The target was a PqqD family protein from Bacillales.

Target sequence: MKINPYVRTVDEDGEKVLFDTKRGLFYGIDEIGADIWMGIESGLDMDAIFTLMQHKYAGVSRQQLYIDIETFIAELKRSKLIKKR

Starting nanobody, numbered sequentially rather than by an antibody scheme: EVQLVESGGGLVQPGGSLRLSCAASGFDDIEFNPIHWVRRAPGKGEELVARIRAGYGSTYYADSVKGRFTISADISKNTAYLQMNSLRVEDTAVYYCARRGEPGFTSYIGNDFAHWGQGTLVTVSS

The predicted pose of the binder on its target:
């Protein structure tokens, strides 16, 4: 997964915001979304992101965590914030 | 289909407190789907006040309410709460609980909330 070059990450009021500079759109993301996004920024694949987040969110079932990561990544692709390598 | 029902609004003096409730029903699970409190004051647009994703222990507060408002959830009742303390006249608004249609993702601009409750009026006045 690869972040599109026109996307910028901005911290606003203690919350992470993704800015699509090509379309002029802002996307606020919560703590879980920020963790996934940081993994993508670091070049991690989905399985690596899942492994890291399992440690942070151990109280969440494995199935639910995987579904949430997949759903968030699908939204990033649909919003054209990331692309497949 | 997801339904959201707010309650707990009313008339209160400045410095007072209210607790709002948002009961979610249908197949929407507040443990893993974020619930938002949004308010509309007379003549103003929407303001995101707070958000909770209870199963992850994640919360957000607007700067205008930090330190005064607390969002929480009772997962077993599928209900979110907004405890509003130290209320001010400028907190007067209709308060809605709201949810995006797309699980796990939040947008400030360019996307709208897909599901809204009916709203509950909070009036802060002497």
């Amino acid at each position: 997964m690869k972040i599109n070059p026109y996307v910028r990450t901005v911290d606003e009021d203690g919350e992470k915001v993704l800015f699509d500079t090509k379309r002029g759109l802002f996307y606020g993301i919560d703590e879980i979304g920020a963790d996934i996004w940081m993994g993508i920024e670091s070049g991690l694949d989905m399985d690596a992101i899942f492994t890291l987040m399992q440690h942070k969110y151990a109280g969440v079932s494995r199935q639910q965590l995987y579904i949430d990561i997949e759903t968030f990544i699908a939204e990033l692709k649909r919003s054209k914030l990331i692309k497949k390598r | 289909e997801v339904q959201l029902v707010e309650s707990g609004g009313g008339l209160v003096q400045p410095g007072g407190s209210l607790r709002l409730s948002c009961a979610a029903s249908g197949f929407d699970d507040i443990e893993f789907n974020p619930i938002h409190w949004v308010r509309r004051a007379p003549g103003k647009g929407e303001e995101l006040v707070a958000r909770i994703r209870a199963g992850y222990g994640s919360t957000y507060y607007a700067d205008s309410v930090k330190g005064r408002f607390t969002i929480s959830a009772d997962i077993s009742k599928n209900t979110a709460y907004l405890q509003m303390n130290s209320l001010r006249v400028e907190d007067t608004a209709v308060y809605y609980c709201a949810r995006r249609g797309e699980p796990g993702f939040t947008s400030y601009i360019g996307n709208d909330f897909a599901h809204w409750g009916q709203g509950t009026l909070v009036t802060v006045s002497s």

All structures, and every judgement that a mutation strengthened, weakened or maintained binding, were computed rather than measured.

## Round 1

The variant with P to A at position 34, R to K at 53, E to I at 102 and T to I at 106 was predicted to bind worse than the starting nanobody, which remained the incumbent. It could not be placed reliably on the target. Binder R53 and E102 had formed salt bridges with target D30 and R78, respectively, and disturbing these may have contributed.

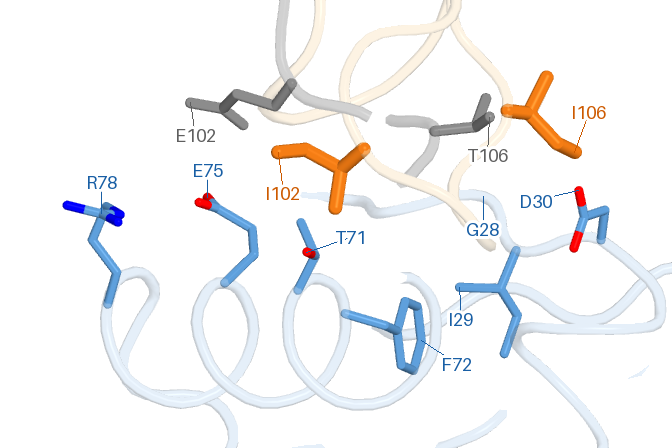
T to I at position 106 and E to I at 102 near target G28, E75 and R78, with old side chains gray, new ones orange and target residues blue. Dashes in these pictures mark polar contacts in a single prediction; the description keeps to bonds found in a majority of the models.

## Round 2

Predicted affinity following S to T at position 58, Y to P at 108 and I to T at 109 turned out lower. No dependable pose emerged. Binder Y108 had rested against target G28, and proline may have removed that contact while distorting CDR3.

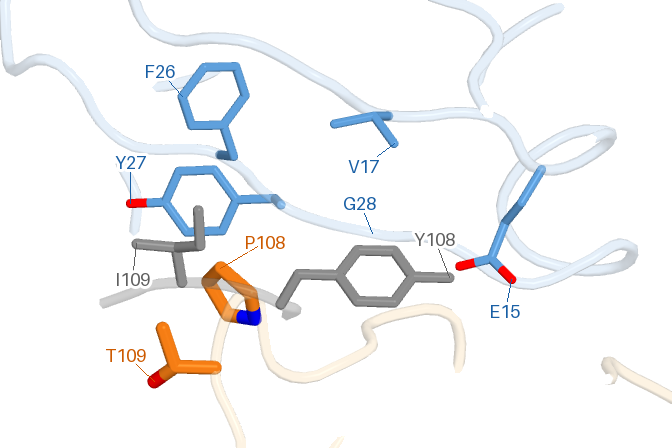
I to T at position 109 and Y to P at 108, overlaid on the earlier pose beside target F26, Y27 and G28.

## Round 3

When R to G at position 51, S to D at 107 and Y to F at 108 were introduced, modelled affinity fell. The variant's placement was uncertain, but glycine could not have reproduced the salt bridge between binder R51 and target E15.

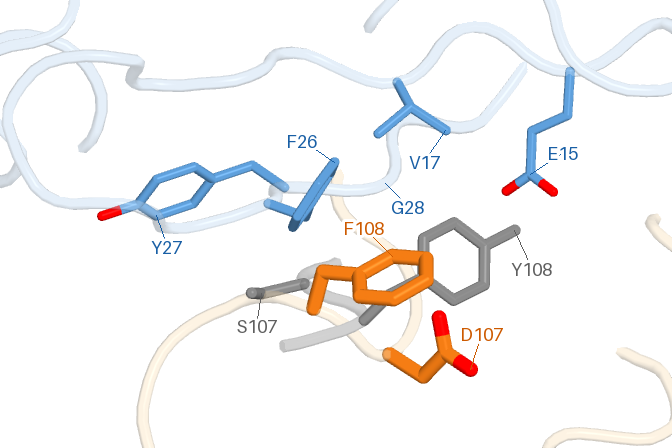
Y to F at position 108 and S to D at 107 near target F26, Y27 and G28.

## Round 4

In this binder, R to W at position 53, E to H at 102 and Y to K at 108 reduced predicted binding. No convincing complex was obtained. As in round 1, the side chains paired with target D30 and R78 had both been replaced, a possible shared cause.

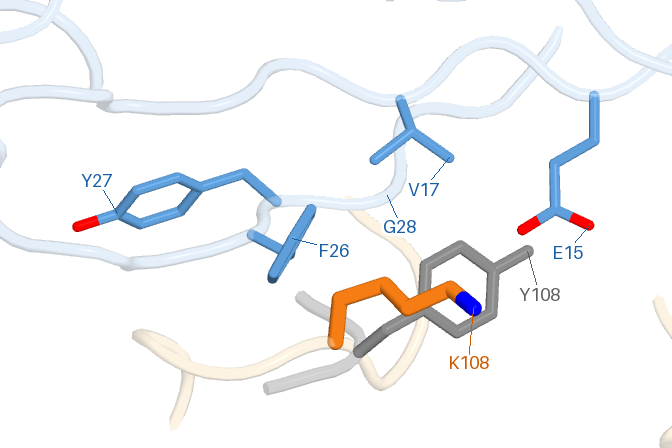
Y to K at position 108 near target E15, Y27 and G28.

## Round 5

A variant carrying F to D at position 32, P to S at 34, S to F at 58 and F to V at 105 was compared with the incumbent, and its computed binding was worse. Its orientation was unresolved. Binder F32 had lain against target V60 and Q64, and binder F105 against target F72 and E75, so lost packing was one plausible cost.

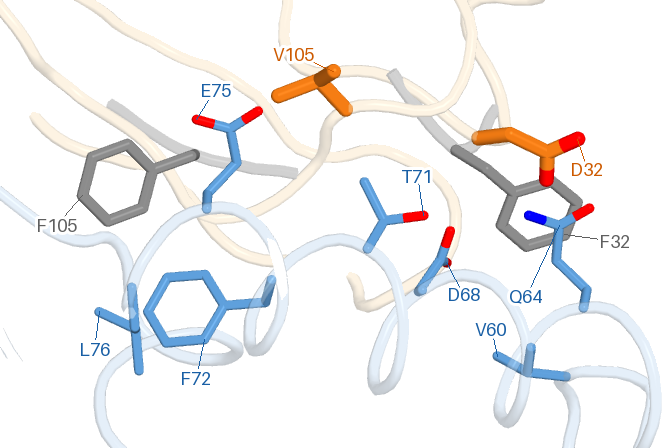
F to V at position 105 and F to D at 32, overlaid on the earlier pose near target V60, Q64 and F72.

## Round 6

Modelled affinity after G to P at position 55, Y to H at 56 and G to N at 104 came out lower. No reliable pose was found. Binder Y56 had nestled among target I32, Y57, V60 and L65 while hydrogen bonding to D68, and the smaller, more polar histidine may have suited this largely hydrophobic patch less well.

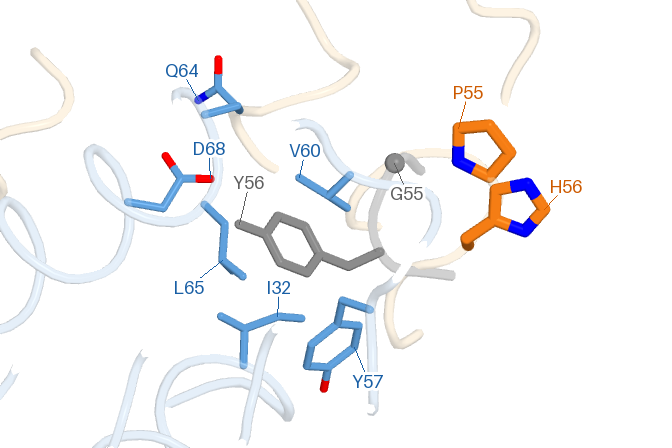
Y to H at position 56 and G to P at 55, overlaid on the earlier pose near target I32, V60 and D68.

## Round 7

With S to V at position 58 and F to R at 105 in place, predicted affinity rose, and the variant became the incumbent. Binder V58 packed against target E31, which serine had only grazed. Binder R105 traded aromatic packing for a salt bridge with target E75, although it approached the like-charged R78. Binder R51 also gained a salt bridge to target E31. The contributions of the two mutations could not be separated.

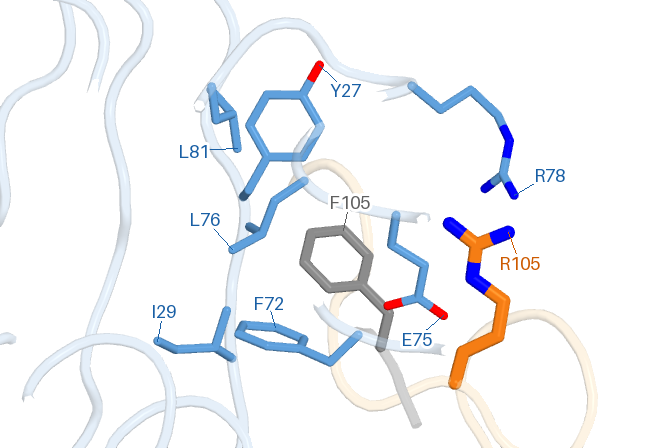
F to R at position 105 near target F72, E75 and R78.

## Round 8

Together, R to L at position 53, G to S at 55, Y to D at 56 and Y to H at 108 sharply reduced predicted binding. The variant had no trustworthy placement. Leucine could not keep the salt bridge to target D30, and binder D56 would presumably have brought a negative charge into the hydrophobic patch beside target D68.

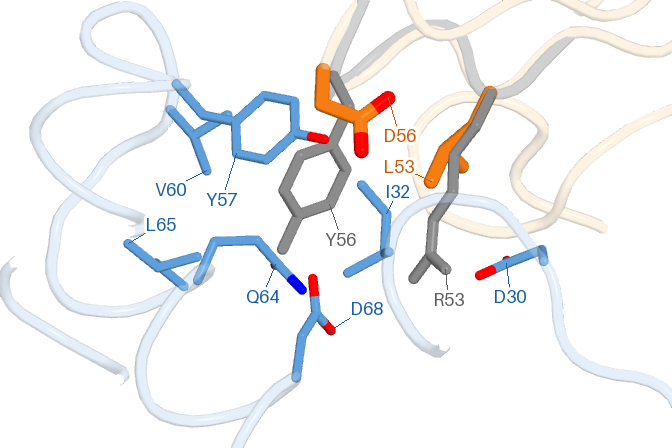
Y to D at position 56 and R to L at 53, overlaid on the earlier pose near target D30, I32 and D68.

## Round 9

The variant with R to F at position 105, T to V at 106 and S to W at 107 was predicted to bind better, and it replaced the incumbent. The pose shifted. Binder F105 gave up the salt bridge but packed against target D68, T71 and F72, while binder V106 met target Y27, I29, F72 and E75. Binder W107 lay along target G28 to D30, pairing its backbone with G28. This broader packing may have outweighed the lost charge pairs, including that of binder R51 with target E31.

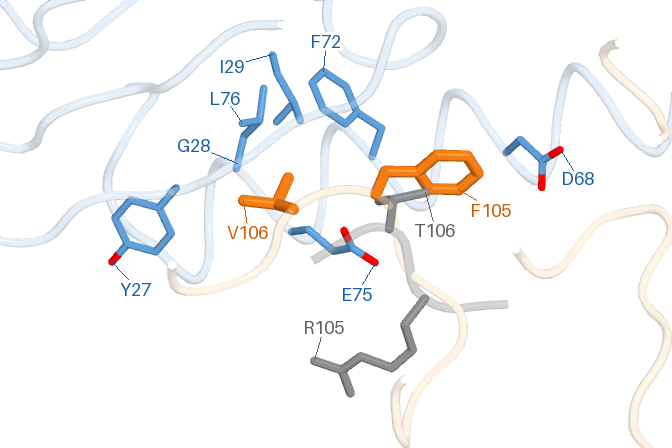
T to V at position 106 and R to F at 105 near target Y27, F72 and E75, with the old binder overlaid on the new pose.

## Round 10

Computed affinity following G to S at position 104, Y to L at 108, I to M at 109 and D to P at 112 was higher, and all four were kept. Binder S104 gained a backbone hydrogen bond to target E75, against which binder P103 and F105 now also packed. Binder L108 retained contact with target L25 and Y27, and binder M109 kept the backbone pairing with target F26. Binder P112 made no lasting contact, so any effect it had was probably on loop shape.

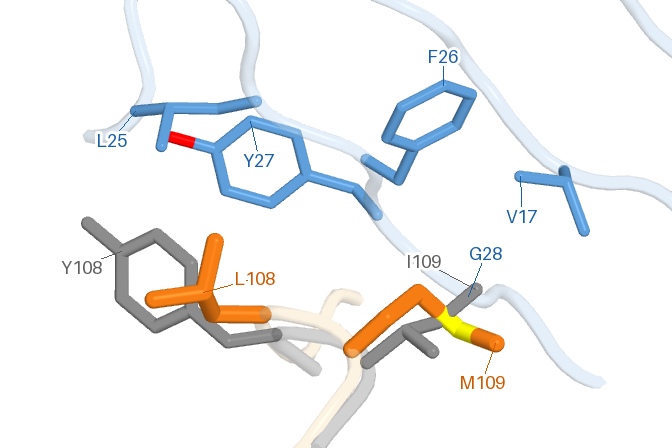
I to M at position 109 and Y to L at 108 beside target L25, F26 and Y27.

## Round 11

When Y to K at position 56 and T to S at 59 were introduced, predicted affinity fell steeply. No credible pose remained. Binder T59 had only brushed target E31, so losing the ring of binder Y56 seemed the likelier cause, even though lysine could in principle pair with target D68.

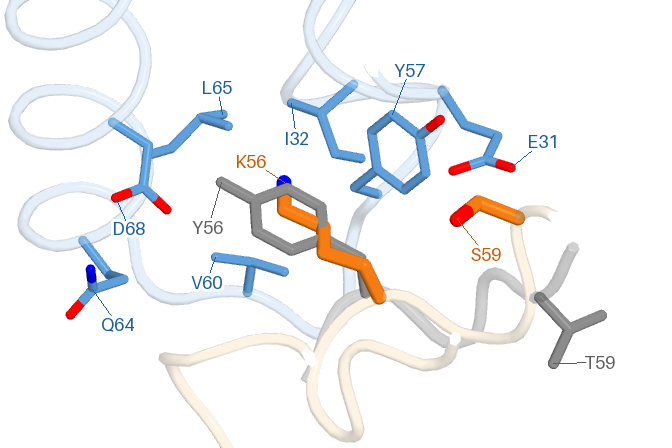
Y to K at position 56 and T to S at 59, overlaid on the earlier pose near target E31, Y57 and D68.

## Round 12

In this binder, R to Y at position 51, Y to W at 56 and W to Y at 107 greatly reduced modelled binding. The geometry of the complex was uncertain. The mutations affected the salt bridge to target E15, the patch around target V60 and the packing along target G28 to D30, any of which might have mattered.

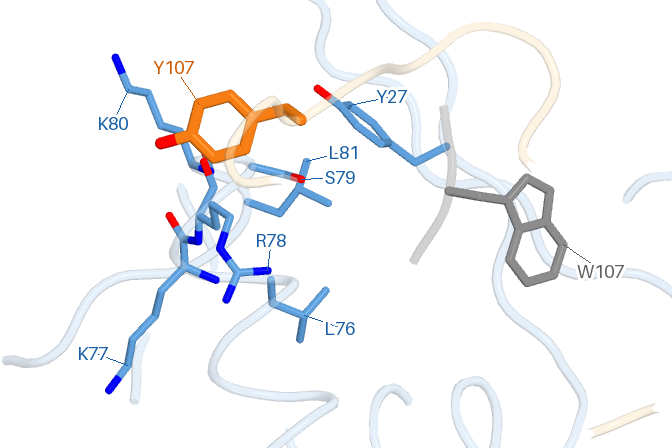
W to Y at position 107, overlaid on the earlier pose, with target Y27 and L76 to L81.

## Round 13

A variant bearing R to S at position 51, P to N at 103 and V to W at 106 was assessed against the incumbent, and its predicted binding was worse. Binder W106 reached further, to target S79 and L81, and binder N103 touched target T71 instead of E75. However, binder S51 lost the salt bridge to target E15, and binder Y60 also left that residue. The added packing apparently did not compensate.

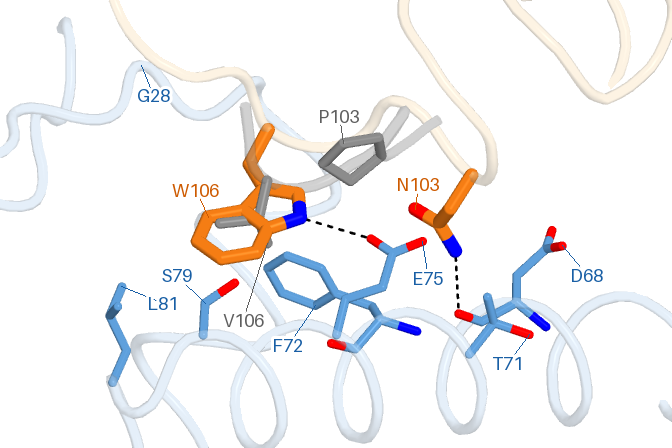
V to W at position 106 and P to N at 103 near target T71, E75 and L81.

## Round 14

Predicted affinity after R to K at position 51, Y to D at 56 and L to F at 108 turned out far lower. The variant could not be positioned with confidence. Two mutations preserved charge or hydrophobicity, so suspicion fell mainly on binder D56 near target D68, as in round 8.

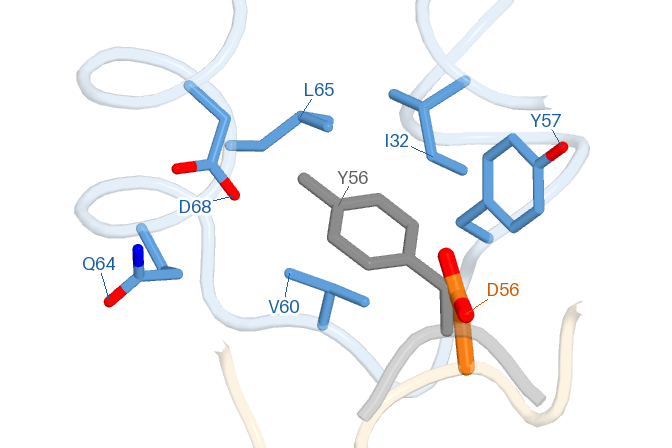
Y to D at position 56, overlaid on the earlier pose among target I32, V60, L65 and D68.

## Round 15

Once F to Q at position 32, E to S at 102 and N to D at 111 were introduced, predicted affinity rose greatly, and all three were carried forward. Binder Q32 gave up contact with target V60 but hydrogen bonded to Q64, a good match between two amides. Binder F105 left target T71 for D30 and I32, forming a backbone hydrogen bond with D30. Binder positions 102 and 111 had no steady contacts before or after, but may have influenced this CDR3 adjustment.

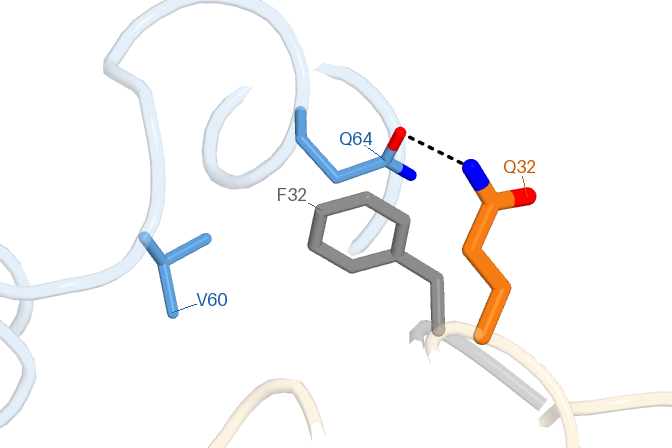
F to Q at position 32 beside target V60 and Q64.

## Round 16

Combining Y to W at position 56, F to M at 105 and L to I at 108 strongly reduced computed binding. Binder M105 lost target I36 and D68, and binder I108 lost target L25, suggesting that shape mattered as well as hydrophobicity. Binder W56 kept the tyrosine's contacts and added target M53, so its contacts did not explain the decline.

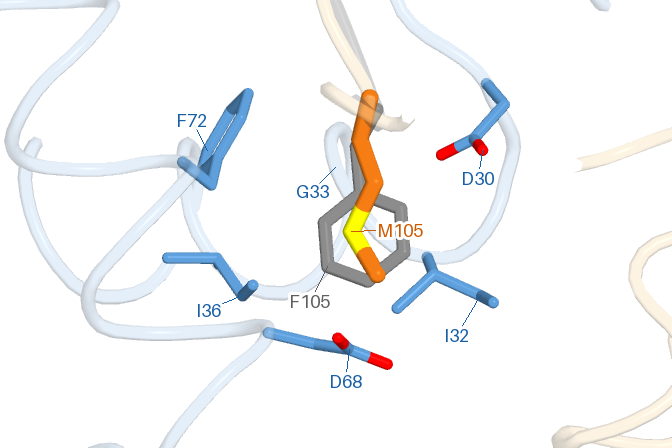
F to M at position 105 near target I32, I36, D68 and F72.

## Round 17

The variant with Q to F at position 32, W to F at 107 and M to G at 109 was predicted to bind far worse than the incumbent. Binder F32 lacked the hydrogen bond to target Q64, binder F107 no longer reached target I29 and D30, and binder G109 lost the packing against target V17 and F26 to G28. The backbone pairing at both CDR3 positions survived, suggesting that it needed side-chain support.

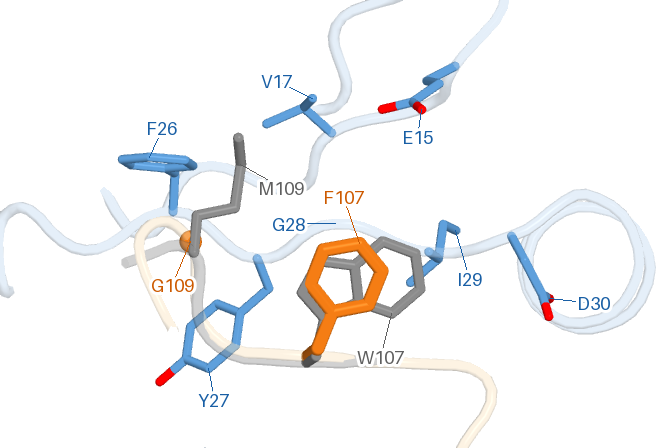
W to F at position 107 and M to G at 109 beside target V17 and F26 to D30.

## Final design and interface preferences

The best design came from round 15, incorporated the changes retained from rounds 7, 9 and 10, and was predicted to bind far better than the start, with a confidently modelled interface.

Final sequence: EVQLVESGGGLVQPGGSLRLSCAASGFDDIEQNPIHWVRRAPGKGEELVARIRAGYGVTYYADSVKGRFTISADISKNTAYLQMNSLRVEDTAVYYCARRGSPSFVWLMGDPFAHWGQGTLVTVSS

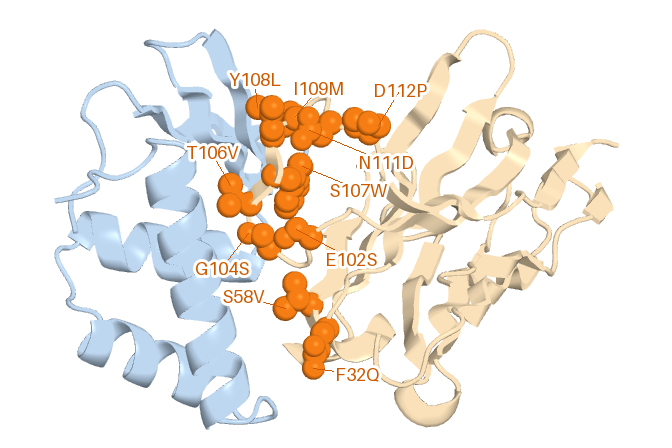
The final complex, with the target pale blue, the binder pale orange and side chains that differ from the start as orange spheres.

The predictions favored a hydrophobic CDR3 whose backbone paired with target F26, G28 and D30. In the binder, this meant phenylalanine at 105 against the target's helices, compact valine at 106, a broad tryptophan ring at 107, and leucine and methionine at 108 and 109 over its strands. They also favored a hydrogen-bonding glutamine at 32, a small hydrophobic residue at 58, arginines at 51 and 53 facing target E15 and D30, and tyrosine at 56, which combined hydrophobic packing with a hydrogen bond to target D68.

Every variant that replaced binder R51, R53 or Y56 had weaker predicted binding, and those with a charge at 56 fared far worse. Trimming the side chains at 107 and 109 also appeared unfavorable. Because mutations always came in groups, these single-position preferences remained inferences.